# Fitting a minibinder to a WXG100 protein from Lentzea

The target, a Lentzea member of the WXG100 family (proteins of about 100 residues with a WXG motif): MTSGGRTWMEAAGVRSAAAKMATTGADMATNAAALARGLDAEGHCWGGDEAGQKFGTDYVPASDAVRKVMAEVAKTLQDIGKNLEESANLMEQQDRFNARGISG

The starting design, a 91-residue minibinder: DKIEALRKSIEASPANSPPTRILKKFLLELLDKLEKLAEAIEELKKIYKKKKKGKKTDKRARRQIELQIEFAEFDAEQLFKKIKEAAKALQ

The site is a long, mostly helical surface, where nonpolar target residues such as M21, M28, M70 and L84 lie among polar ones such as E10, D27 and N31. The binder meets it mainly with helices 2 and 3. Every structure and effect here is predicted, and none comes from measurement. Each variant is made from, and compared with, the best design so far, called the baseline.

## 1. L79F

Problem: Binder L79, in helix 3, rests against target M28. What happens if it becomes phenylalanine?

Solution: Predicted binding is far weaker, and no reliable pose emerges. The space may suit a branched leucine but not a larger, rigid ring. The starting design remains the baseline.

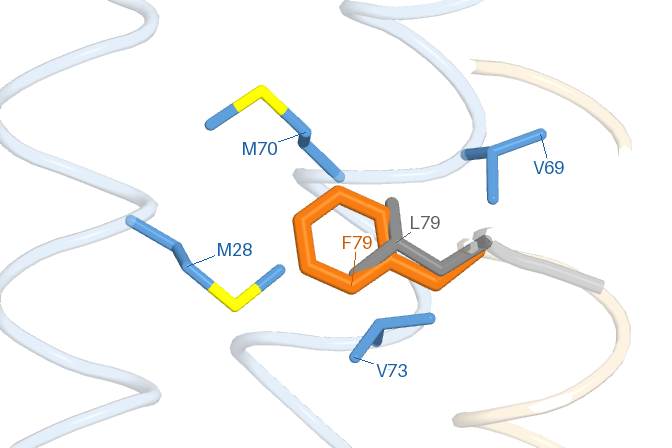
L79F is overlaid on the earlier pose, with the old side chain gray, the new one orange, and target M28, V69, M70 and V73 blue. The close-ups each come from a single predicted structure, whose polar contacts are dashed; the discussion ignores those that don't recur across predictions.

## 2. F26L and L27A

Problem: In binder helix 2, F26 contacts target N31, L35, V66 and M70, while L27 grazes target V66. What if both shrink?

Solution: The pair is predicted to be highly deleterious and is dropped. The binder's placement becomes uncertain, plausibly through lost nonpolar packing, though neither mutation can be blamed alone.

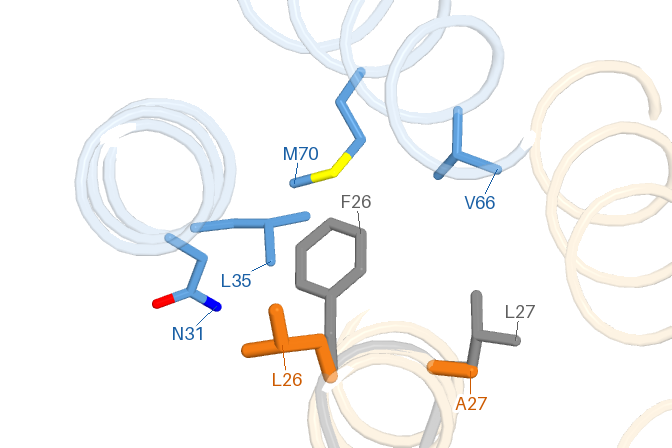
F26L and L27A are overlaid on the earlier pose beside target N31, L35, V66 and M70.

## 3. L23P and I65V

Problem: Binder L23, in helix 2, lies against target Y59 and makes a backbone hydrogen bond to it. I65, in helix 3, brushes target V14, L84, S87 and M91. How do proline and valine fare?

Solution: Computed binding goes down sharply, leaving no dependable pose, and the baseline stands. Proline, which lacks the amide hydrogen a helix uses, is the likelier culprit, but its effect is not isolated.

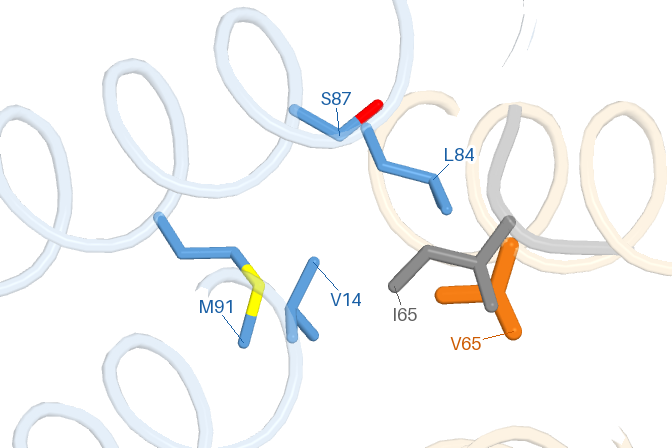
I65V is overlaid on the earlier pose near target V14, L84, S87 and M91.

## 4. I41F

Problem: Binder I41, in helix 2, only just reaches target M21. What does a ring do here?

Solution: The variant is a much poorer predicted binder and is set aside. It cannot be placed with confidence, so contacts offer no explanation. The ring may crowd the binder's own helices.

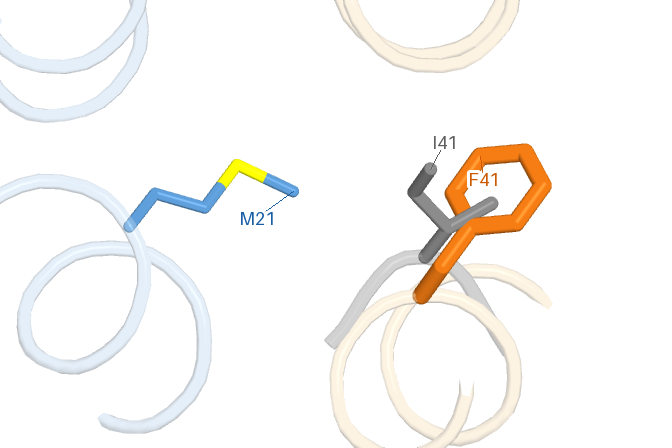
I41F is overlaid on the earlier pose next to target M21.

## 5. L27M

Problem: Binder L27 makes glancing contact with target V66. Does exchanging it for methionine matter?

Solution: It is predicted to destabilize the complex greatly, so leucine stays. No trustworthy pose results, and so light a contact hardly explains the loss. Perhaps leucine's branched shape helps position helix 2.

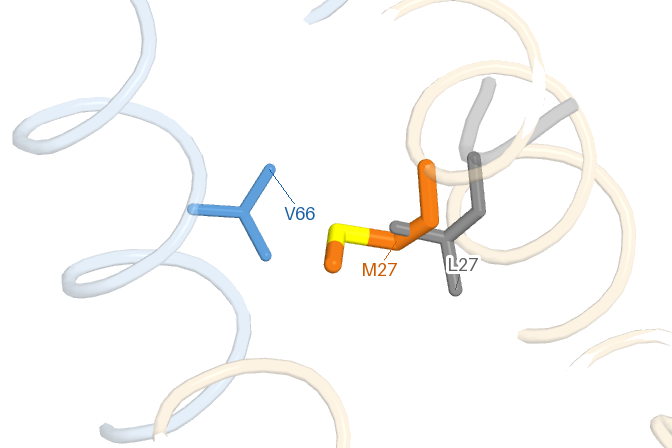
L27M appears beside target V66.

## 6. F26L and Q68R

Problem: Binder F26 sits among target N31, L35, V66 and M70, and Q68, in helix 3, meets target I80, N83 and L84. What follows from leucine and arginine?

Solution: Predicted binding is much weaker, the pose is unresolved, and neither mutation is kept. This variant shares F26L with variant 2, suggesting that the ring matters, although a charge beside nonpolar target residues could also be costly.

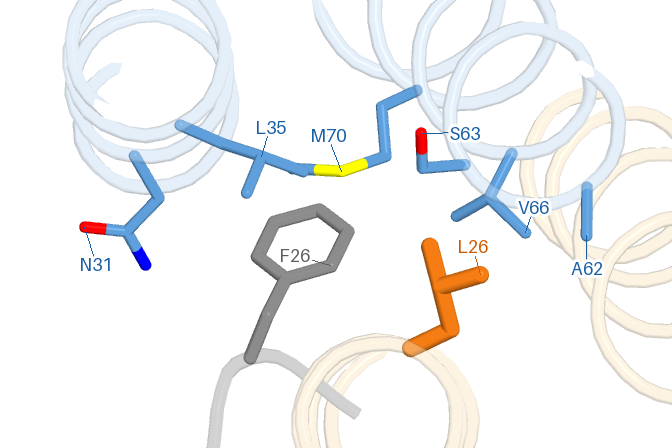
F26L is overlaid on the earlier pose among target N31, L35, V66 and M70.

## 7. L23E

Problem: Binder L23 leans on target Y59. How does glutamate serve in its place?

Solution: This mutation is predicted to be severely deleterious and is discarded. No convincing pose remains. Burying a carboxylate costs its contact with water, so the position probably needs a nonpolar side chain.

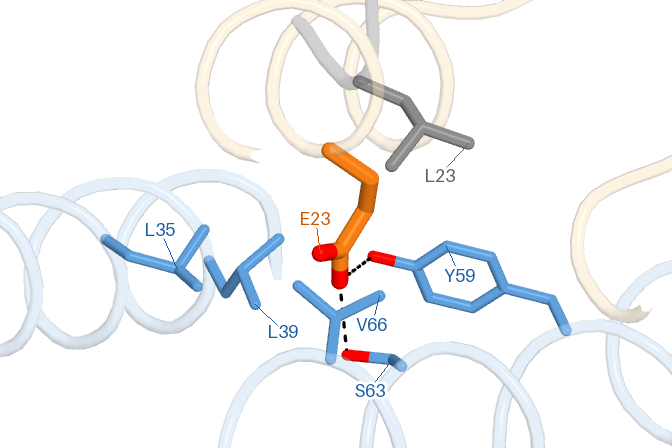
L23E is shown with target L35, L39, Y59, S63 and V66.

## 8. A40F

Problem: Binder A40, in helix 2, touches target M21. What comes of a much larger side chain?

Solution: Computed binding goes down, and alanine stays. F40 reaches target K20 as well as M21, and binder L23, E29 and L30 gain contacts. However, binder P19, E43 and A72 lose their packing against target F55, K20 and M21, respectively. The ring seems to fit only by disturbing other parts of the interface.

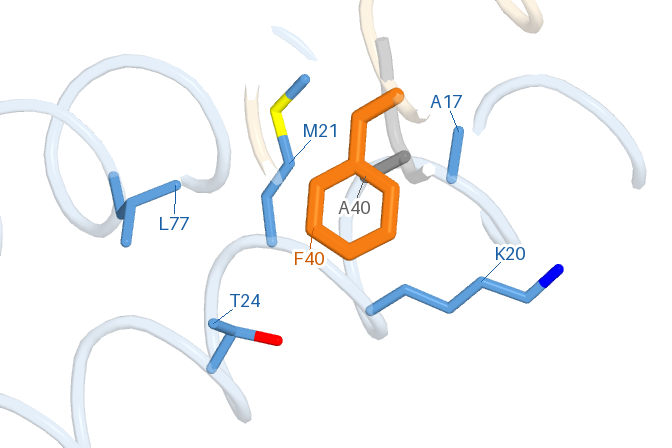
A40F is shown with target A17, K20, M21, T24 and L77.

## 9. L44W

Problem: Binder L44, in helix 2, nestles among target A17, M21 and L84. How does tryptophan compare?

Solution: It makes a far poorer predicted binder, with no well-defined pose, and the baseline holds. The indole is probably too bulky for this space.

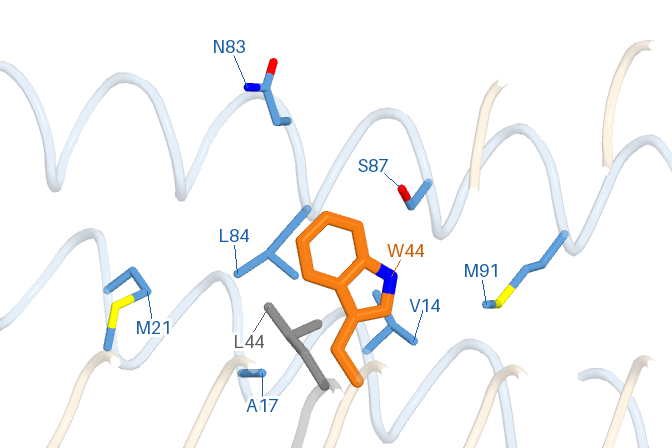
L44W is drawn amid target residues including V14, A17, M21 and L84.

## 10. F26A and I47R

Problem: Binder F26 covers target N31, L35, V66 and M70. Farther along helix 2, I47 meets target E10, G13 and V14. What do alanine and arginine do?

Solution: Predicted binding is weaker, and the pair is left behind. The binder moves, bringing A26 to target I80, while R47 touches target A62 and hydrogen-bonds to the backbone of target D58. Both have left their original patches, suggesting that one or both old side chains help set the binder's alignment.

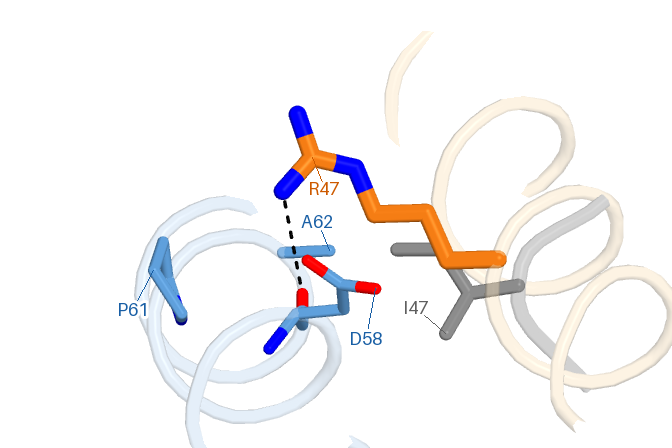
I47R is shown near target D58, P61 and A62, with the old binder overlaid on the new pose.

## 11. T20F

Problem: Binder T20, early in helix 2, skims target Y59. What is the effect of phenylalanine?

Solution: Predicted binding is stronger, and this variant becomes the baseline. F20 lies against target F55, D58 and Y59. The pose adjusts, and binder L23 gains target A62, S63 and V66, while binder I22, E43 and I47 give up some packing. The likely benefit is a ring that covers an aromatic patch largely beyond threonine's reach.

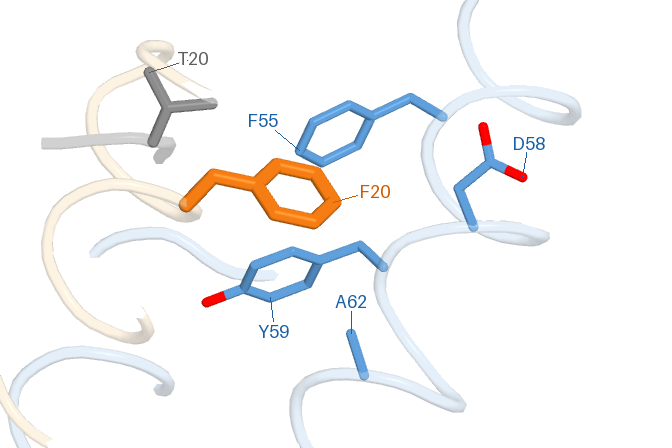
T20F is shown with target F55, D58, Y59 and A62.

## 12. A89K

Problem: Binder A89, near the end of helix 3, contacts target A62. What does lysine change?

Solution: Computed binding goes up, so A89K joins the baseline. K89 still meets target A62, while binder Q68 gains target L84 and binder A72 loses target I80. No new salt bridge appears, and these contacts do not clearly explain the gain.

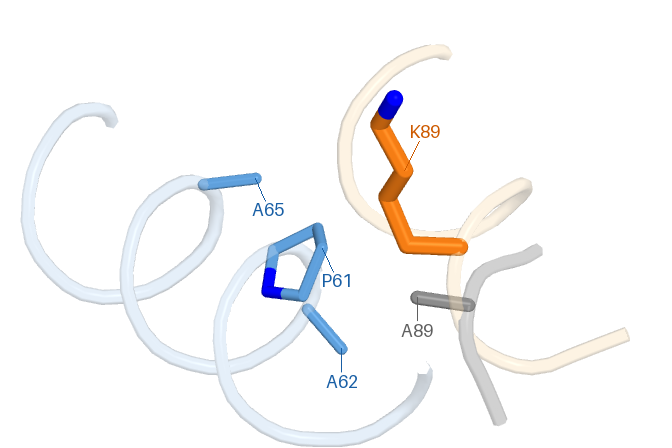
A89K appears beside target P61, A62 and A65.

## 13. L34V

Problem: Binder L34, in helix 2, has no consistent contact with the target. Does valine make a difference?

Solution: The mutation is predicted to destabilize the complex and is not retained. V34 likewise lacks a steady target partner, though binder A72 regains target I80. The cost may be internal, since valine is smaller and less suited to helices than leucine.

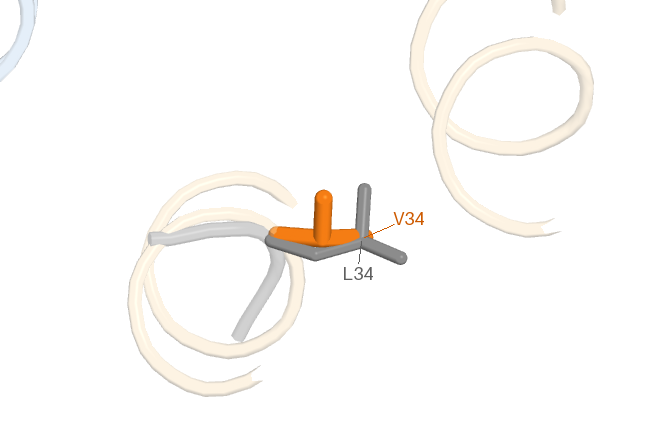
L34V is shown with no target residue near enough to draw.

## 14. L23P and A86Q

Problem: Binder L23 now contacts target L35, Y59, A62, S63 and V66, and A86, in helix 3, touches target A65. Where do proline and glutamine lead?

Solution: The result is a far poorer predicted binder, and the baseline is unchanged. In a different pose, P23 grazes target L84 and Q86 meets target M21. Every variant replacing L23 fares badly, which points to that leucine, though A86Q may contribute.

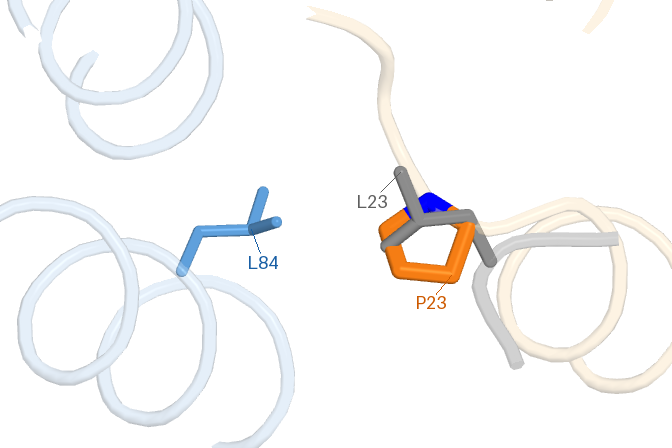
L23P is shown near target L84, with the old binder overlaid on the new pose.

## 15. F20T

Problem: Binder F20 rests on target F55, D58 and Y59. With binder K89 present, what does returning to threonine do?

Solution: Predicted binding is weaker, so F20 stays. T20 scarcely reaches target F55, and binder Q68 loses target L84, although binder Q64 and K89 pick up target L90 and A65. The reversal supports the inference that aromatic packing matters here.

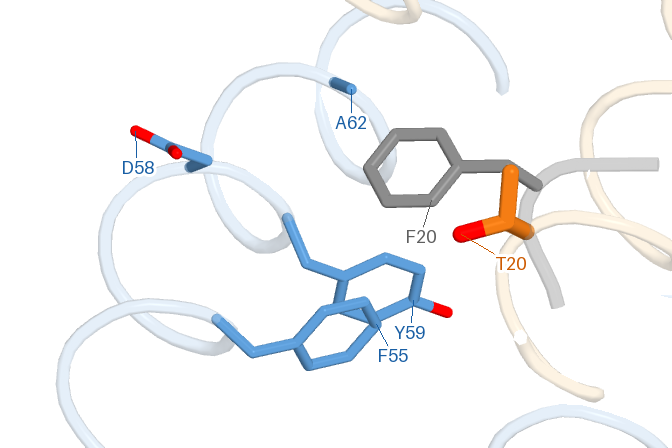
F20T is shown with target F55, D58, Y59 and A62.

## 16. K51M and Q64L

Problem: Binder K51, in helix 2, lies against target E10. Q64, in helix 3, touches and hydrogen-bonds to target S87. What if both become nonpolar?

Solution: Together they are predicted to be beneficial, and both enter the baseline. M51 stays against target E10, while L64 loses the hydrogen bond but contacts target S87 and L90. Binder I47 regains target V14, and binder L44 loses target A17. Added nonpolar packing may outweigh the lost bond, but neither mutation can take sole credit.

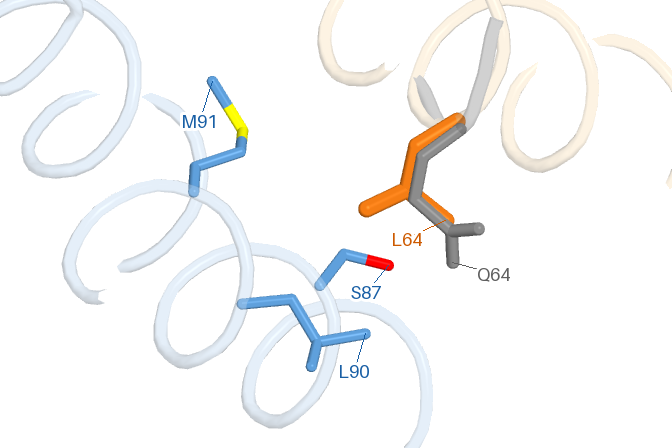
Q64L appears beside target S87, L90 and M91.

## 17. E29Q

Problem: Binder E29, in helix 2, hydrogen-bonds to target N31. What happens when its charge is removed?

Solution: The mutation is predicted to be roughly neutral, and the baseline keeps E29. Q29 preserves the hydrogen bond, while binder K33 loses its packing against target D27. Acid and amide can both accept a hydrogen bond, which may explain the tolerance.

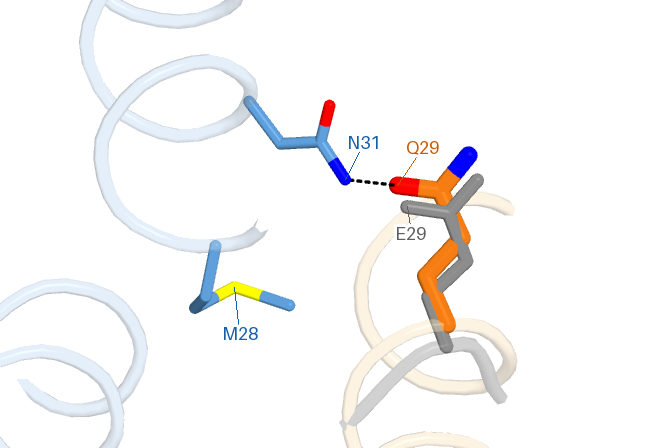
E29Q is shown with target M28 and N31.

## What this target wants

The best design carries T20F, K51M, Q64L and A89K, and its predicted binding is far stronger than the starting design's, with a confidently modelled interface.

Its sequence: DKIEALRKSIEASPANSPPFRILKKFLLELLDKLEKLAEAIEELKKIYKKMKKGKKTDKRARRLIELQIEFAEFDAEQLFKKIKEAAKKLQ

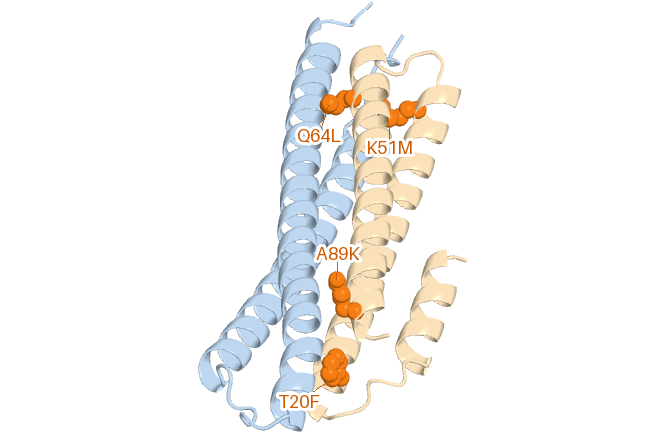
The whole final complex shows the target in pale blue, the binder in pale orange, and side chains that differ from the start as orange spheres.

The predictions favor a long, largely nonpolar binder face with its clearest preferences early in helix 2. There they favor an aromatic ring at 20 against target F55 and Y59, leucine at 23 against target Y59, A62, S63 and V66, and leucine at 27. Phenylalanine at 26, against target L35 and M70, also appears important, though it is never mutated alone.

In the middle of the interface, the predictions favor moderate size: binder A40, I41, L44 and L79 each do better than the aromatic replacement tried. Toward the ends, they favor binder K89 beside target A62 and the pairing of binder M51 and L64, near target E10 and L90. At binder position 29, either glutamate or glutamine serves as a partner for target N31.

The predictions argue against glutamate or proline at binder position 23, smaller residues at 26, and added bulk in the middle. They also disfavor valine at 34, a reminder that a residue can matter without steadily touching the target.